Q: A glutamine in one of the target's loops is surrounded by binder side chains in the starting model. The target is a reverse transcriptase zinc-binding domain-containing protein from Paniceae, possibly just one domain, and the binder is a nanobody.

Target: MSRQWPCNPVCSLCNQEQETAAHLVLHCSFARQVWERMEEWTQQLVRLPENGIEIVDWWQKELVQLPKKTRKLKAAMMMYCAWNLLKERNRRVFEQKIKNPAEVMQEIKLEVDTRKLACGGPEFS

Starting nanobody: DVQLQASGGGSVQAGGSLRLSCVASQNISSFFSLGWYRQVPGSQRERVALIILGETLYAGSVEGRFTISRDNAKNSIYLQMNNLKPEDSAVYYCRAYETGSYWGQGTQVTVSS

Folding the sequences together gives this model.
């Protein structure tokens, strides 16, 4: 799947800063609220991204030197969160509908449960 | 508000076993994640075991020796600790998450050499 970040002068999630891929996924105040909930929900398996970290560096740093089962689960959770932030951005831009961070978190839970029931497979395993 | 009551701690010689229990004040079937942590005075709490999405994960220092489990009918979370070592001595806390995090009050485990 190709990851393309449409440029927008102002991020539709926070309405405060320019939209970049790293801002939208990691550093936006809205995104950080979702990552904080992911951190609590996963009991710190998924951690709040460091300020200013690049996406590739973040992905590599969080997944290095983990047992295979832990790495697969953590990577899947990180991807579900990032994907749902992108979906919420698209919902606001194209459907003019809004969910708050708690509601985005509920969508992540639902998507994770649906994948589990369907013997879900992460994109890379 | 969910309350967690941890128990089962005590003193044991190295090589011994203990089973910790954590009883919730409400049905735990809806909880997304359940964990056990331990803390030595002067240190931060360390997660030693986690149940999440039907998977169990362990800290490397306890893998193969500790087993986390749950019994939804008894609203209980367990930590079976085998082949205990002096470095396992700590206060052990259970943690559960549903819409927020809830912590047990802790139970002391002391392993003598």

How are edits judged?

A: Structures and outcomes alike come from prediction, with nothing measured in a lab. Each trial is compared with the template, the best design so far. Numbering is sequential along each chain, without an antibody scheme.

Q: What does L50R+E55Y+S101N do?

A: Computed binding goes down sharply. In the template, CDR2's Leu50 rests against that glutamine, target Gln43, Glu55 forms a salt bridge with target Lys69, and CDR3's Ser101 hydrogen-bonds to target Glu40. The variant has no reliable placement, and no single edit can be blamed.

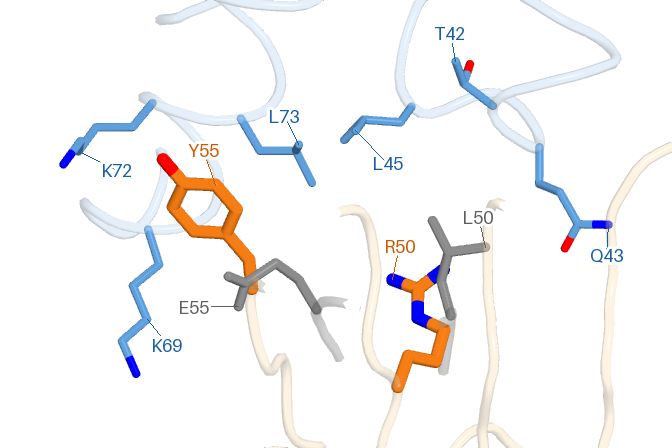
E55Y and L50R near target Gln43, Lys69 and Leu73, with old side chains gray, new ones orange and target residues blue. Throughout, dashed lines are the polar contacts of just the one model drawn; the discussion ignores those that don't recur across predictions.

Q: And E55I alone?

A: It is strongly disfavored by the calculation, leaving the binding geometry uncertain. Isoleucine could plausibly keep the contact with target Leu73, but cannot pair with target Lys69, so the lost charge probably matters.

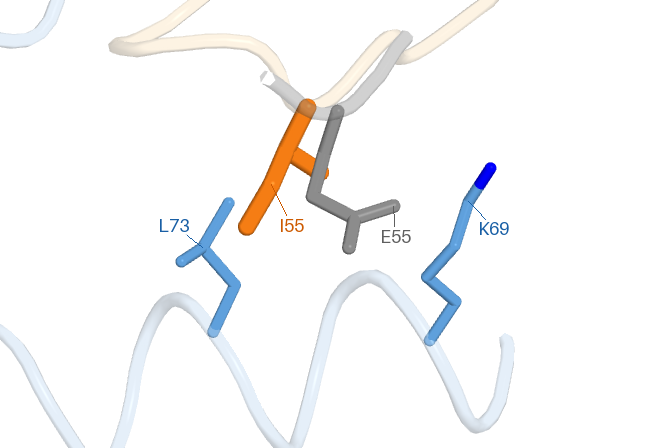
E55I laid onto the template's pose, beside target Lys69 and Leu73.

Q: What about G100T, in CDR3?

A: The modelled interface deteriorates severely, with no dependable pose. Binder Gly100 only grazes target Glu40, so contacts explain little. The loop may need glycine's backbone freedom.

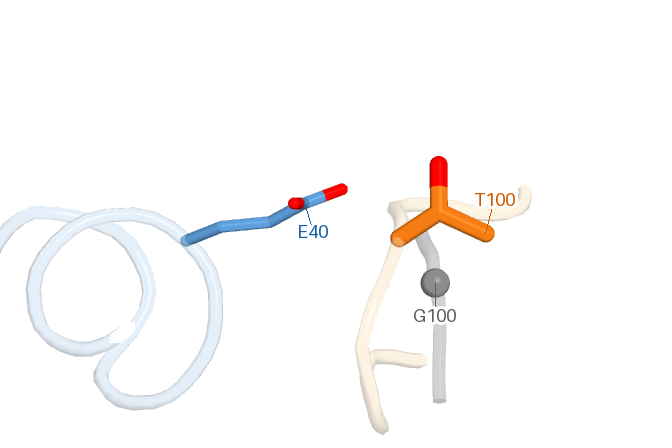
G100T overlaid on the template's pose, beside target Glu40.

Q: How does Y97R fare?

A: It is predicted to be highly damaging. CDR3's Tyr97 lies against target Glu40 and Trp41, while the variant cannot be placed confidently. Arginine might seem a partner for the glutamate, but this patch appears to prefer an aromatic ring.

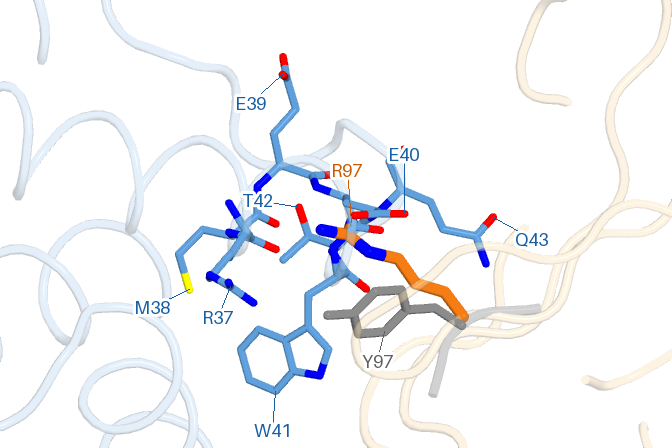
Y97R superimposed on the template's pose, near target Glu40, Trp41 and Gln43.

Q: What if L50R is made by itself?

A: Computed binding goes down steeply, and no convincing complex forms. A long, charged side chain probably fits poorly where leucine meets target Gln43. This edit is enough for a large loss without its earlier companions.

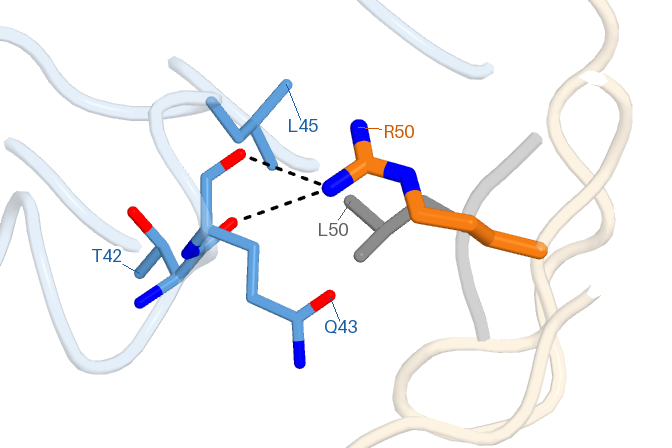
L50R with target Thr42, Gln43 and Leu45.

Q: What comes of I52L, in CDR2?

A: The modelled interface improves, and this becomes the template. Isoleucine touches target Thr42, whereas leucine also reaches Trp41 and Leu73. Moving the branch away from the backbone seems to suit this hydrophobic patch. Elsewhere, binder Leu53 gains contact with target Leu73 and binder Arg95 hydrogen-bonds to target Gln44, though binder Ser33 loses its backbone bond to Gln43.

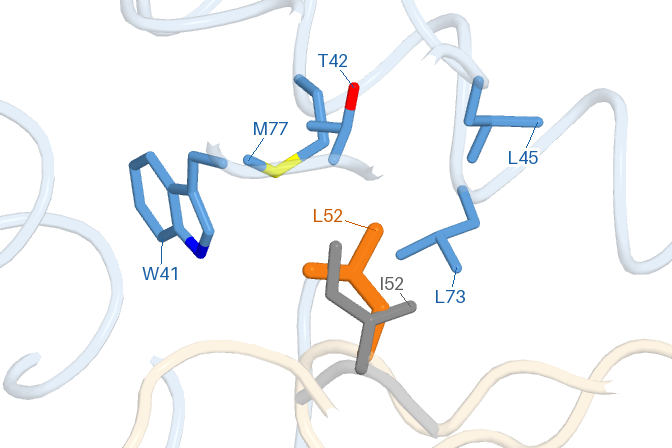
I52L among target Trp41, Thr42, Leu73 and Met77.

Q: And L53A+T56S+L57V?

A: These CDR2 edits are predicted to be advantageous together, and all carry forward. Ala53 merely brushes target Leu73, Met77 and Val112, where leucine was packed. Ser56 keeps the backbone hydrogen bond to target Lys69, and Val57 stays against target Lys69, Thr70 and Leu73 but leaves Leu45.

Binder Leu50 now meets that Leu45, binder Leu52 reaches Met77, and Ser33 regains its backbone bond. Smaller side chains may let the loop settle closer, though no edit is isolated.

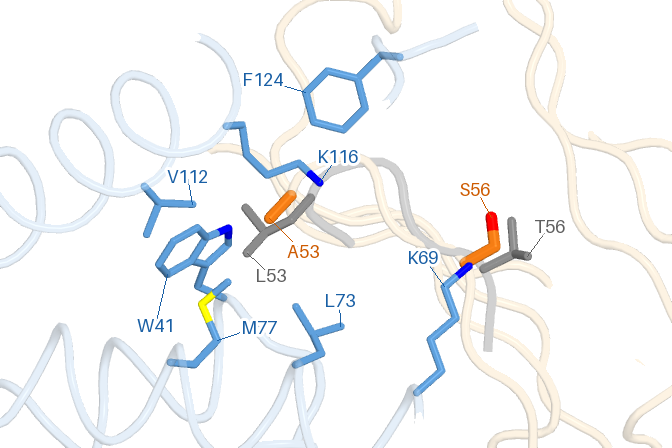
L53A and T56S near target Lys69, Leu73, Met77 and Val112.

Q: What happens with A53Y?

A: The calculation strongly disfavors it. Alanine's light contacts around target Met77, Val112 and Lys116 give way to an uncertain pose. Leucine was accommodated earlier, but a rigid ring may be too bulky.

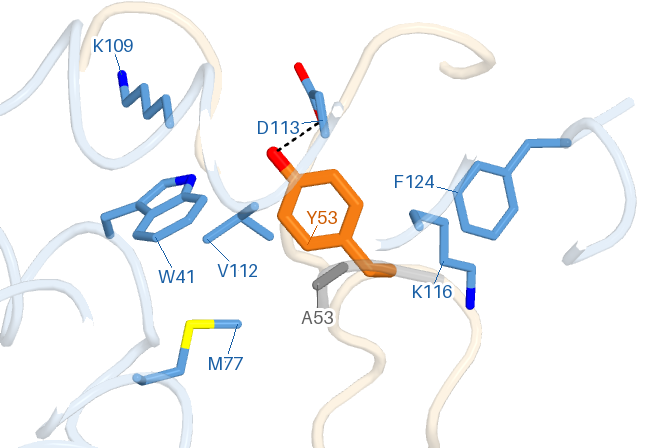
A53Y with target Met77, Val112, Lys116 and Phe124.

Q: How about G35P+G54D+E55Y?

A: Computed binding goes down. CDR1's Pro35 presses on target Gln43 and CDR2's Asp54 forms a salt bridge with target Lys116, both replacing faint glycine contacts. Tyr55 lies against target Leu73 and Phe124 but gives up glutamate's bridges to Lys69 and Lys116. In CDR1, Phe31 gains contacts while Phe32 and Ser33 lose some. The losses apparently outweigh the gains.

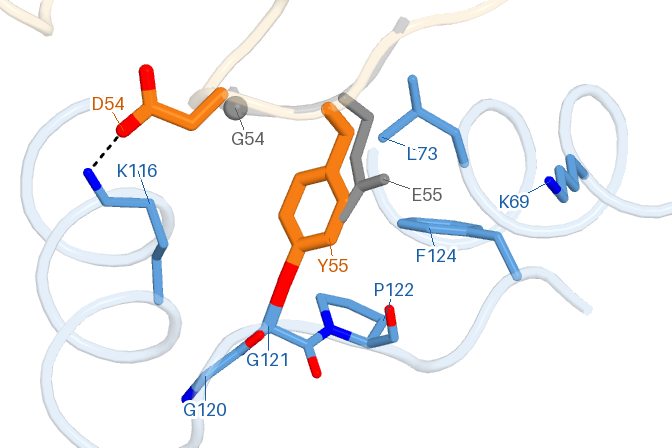
E55Y and G54D near target Lys69, Leu73, Lys116 and Phe124.

Q: What does F32V+L34H+L50I give?

A: The modelled interface deteriorates greatly, and the new contacts cannot be trusted. In the template, CDR1's Phe32 touches target Trp41 and Lys109, Leu34 skims target Gln43, and Leu50 sits against target Gln43 and Leu45. Lost aromatic packing, added polarity or altered branching could each contribute.

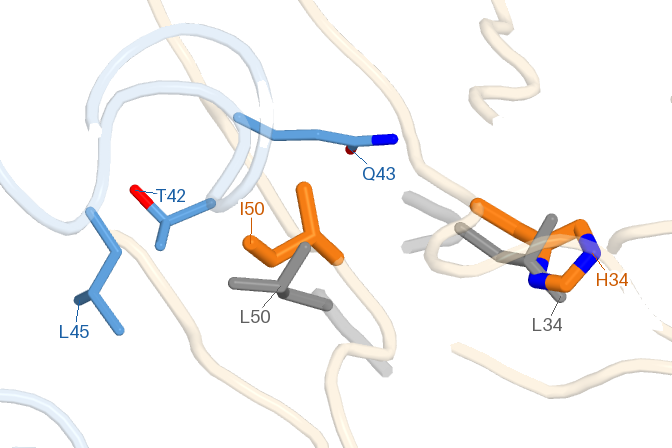
L50I and L34H beside target Thr42, Gln43 and Leu45.

Q: And G35D+A53T+Y97W?

A: This set is predicted to be very damaging, with no clear binding mode. All three enlarge binder residues: Gly35 beside target Gln43, Ala53 near target Met77, and Tyr97 against target Glu40 and Trp41. Crowding is plausible, but its source is unresolved.

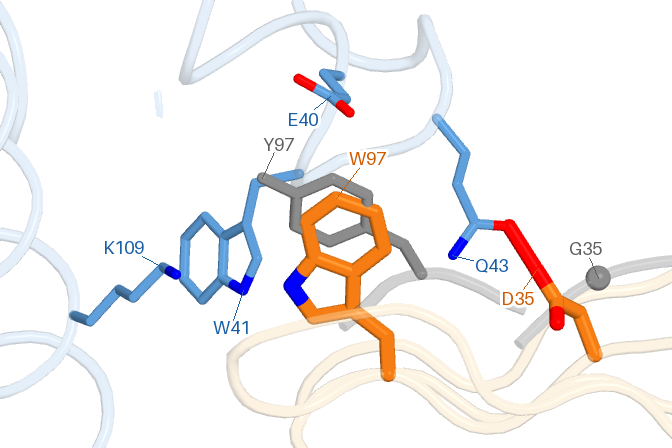
Y97W and G35D with target Glu40, Trp41 and Gln43.

Q: Where does S33M+L52K+Y58Q lead?

A: Computed binding goes far down, and the pose becomes unreliable. Methionine lacks the hydroxyl with which CDR1's Ser33 bonds to target Gln43 and the Trp41 backbone. Lysine would bring charge into Leu52's hydrophobic patch. Either seems a likelier cause than losing binder Tyr58, which hardly reaches target Pro67 and Thr70.

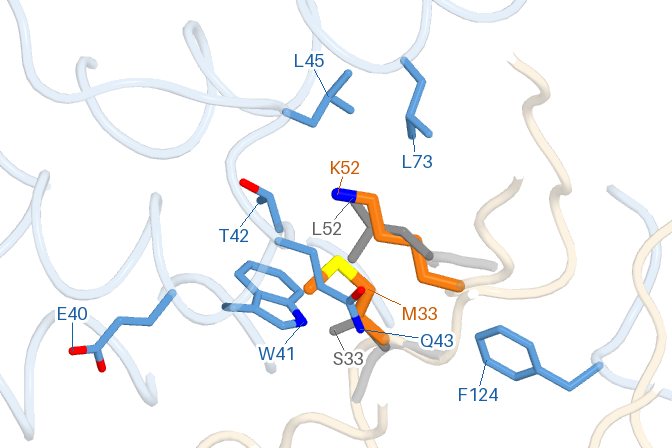
L52K and S33M laid onto the template's pose, near target Trp41, Gln43 and Leu73.

Q: What about A96L, in CDR3?

A: It is favored by the calculation and joins the template. Both side chains only graze target Gln43, so the effect looks indirect. In CDR1, Ser30 gains a hydrogen bond to target Asp113, and Phe31 gains a backbone bond to target Trp41 and packing against Lys109. Binder Phe32 stops packing against those last two.

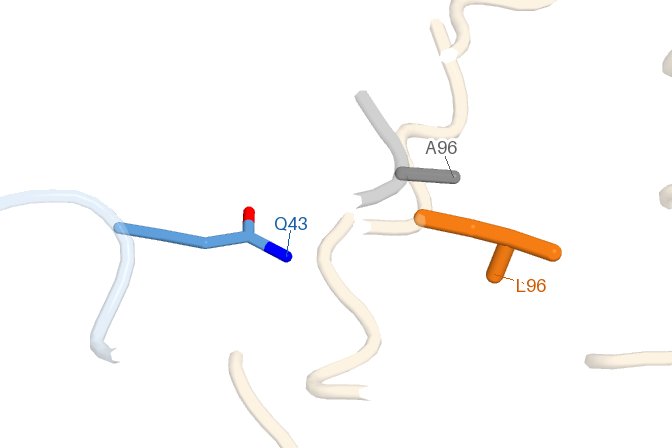
A96L beside target Gln43.

Q: How does S30D+L52M+V57A turn out?

A: The modelled interface deteriorates drastically, without a credible placement. Aspartate would put a negative charge where binder Ser30 bonds to target Asp113, suggesting repulsion. Reshaping binder Leu52 and trimming Val57, which both touch target Leu73, could also hurt.

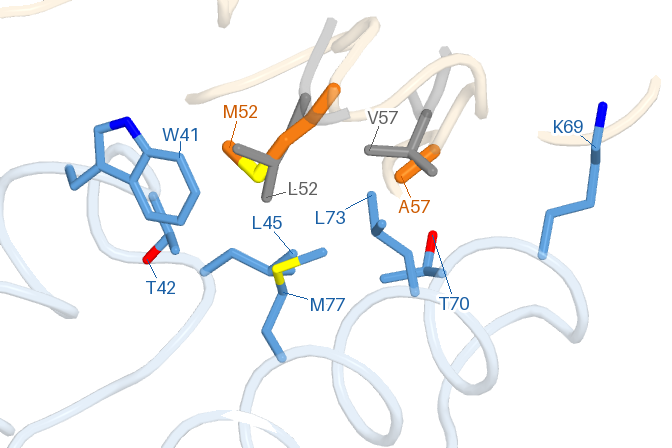
L52M and V57A among target Trp41, Lys69, Thr70 and Leu73.

Q: And V57H?

A: It is predicted to be damaging. Histidine touches and hydrogen-bonds to target Thr70, but loses valine's packing against target Lys69 and Leu73. Target Glu40 also trades a hydrogen bond from binder Tyr97 for a salt bridge with binder Arg95. Broad nonpolar contact seems worth more here than the added polar bond.

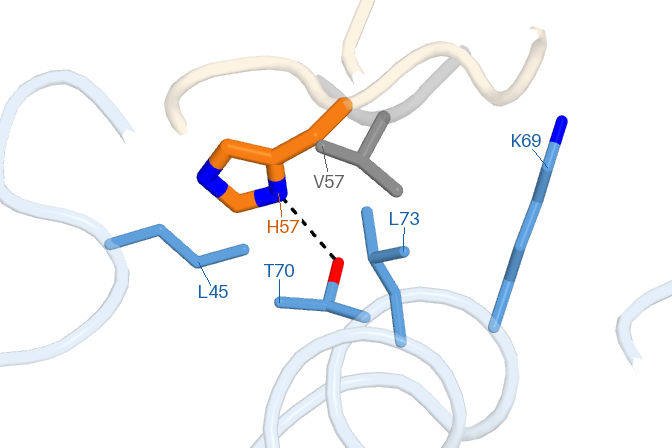
V57H with target Lys69, Thr70 and Leu73.

Q: What does I51R do?

A: Computed binding goes down, although neither residue at this CDR2 position steadily touches the target. Binder Glu98 gains a salt bridge with target Lys109, while Ser30 and Phe31 lose the contacts that came with A96L. Isoleucine may support the loops from within the fold.

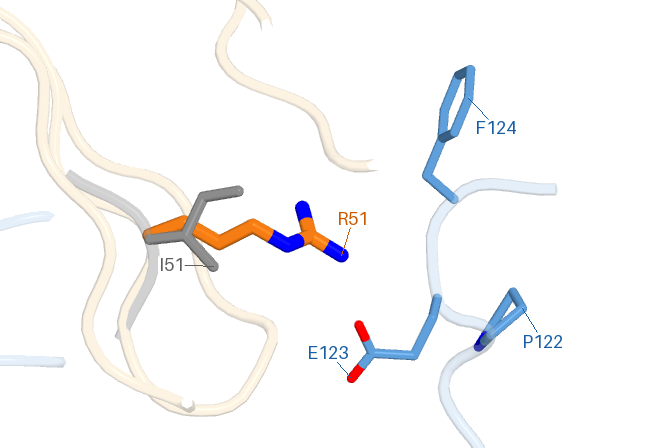
I51R with target Pro122, Glu123 and Phe124.

Q: Which design is best overall?

A: The one carrying I52L+L53A+T56S+L57V+A96L. Its computed binding is far better than the start's, and its interface is confidently predicted.

Final nanobody: DVQLQASGGGSVQAGGSLRLSCVASQNISSFFSLGWYRQVPGSQRERVALILAGESVYAGSVEGRFTISRDNAKNSIYLQMNNLKPEDSAVYYCRLYETGSYWGQGTQVTVSS

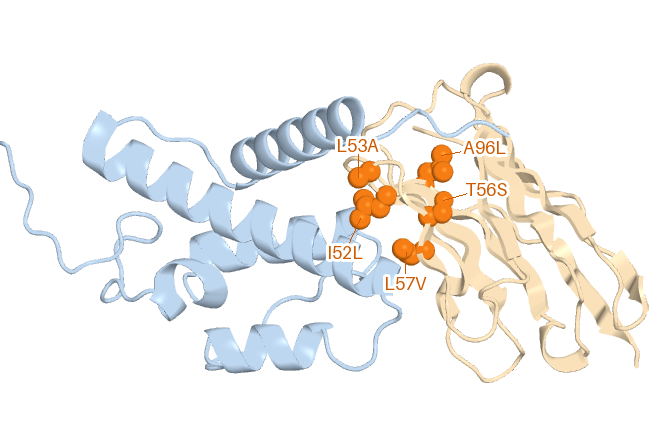
The final complex, with the target pale blue, the binder pale orange and side chains differing from the start as orange spheres.

Q: What does this target want from a binder?

A: The predictions favor enclosing target Gln43, with hydrogen bonds from binder Ser33 and framework Tyr37 and Arg47, and packing from Leu50 and Arg95. They favor binder Leu52 on the hydrophobic patch of target Trp41, Leu73 and Met77, and aromatic Tyr97 against target Glu40 and Trp41.

Around target Lys69, the preferred binder offers acidic Glu55, the backbone of residue 56 and compact, nonpolar Val57. Binder Leu96 appears to help indirectly, with Ser30 and Phe31 meeting the target helix bearing Lys109 and Asp113.

The calculations disfavor arginine at binder positions 50, 51 and 97, tyrosine at 53, isoleucine at 55, histidine at 57 and threonine at 100. Light contact does not necessarily mean spare room, and a new hydrogen bond or salt bridge may not repay the contacts lost with it.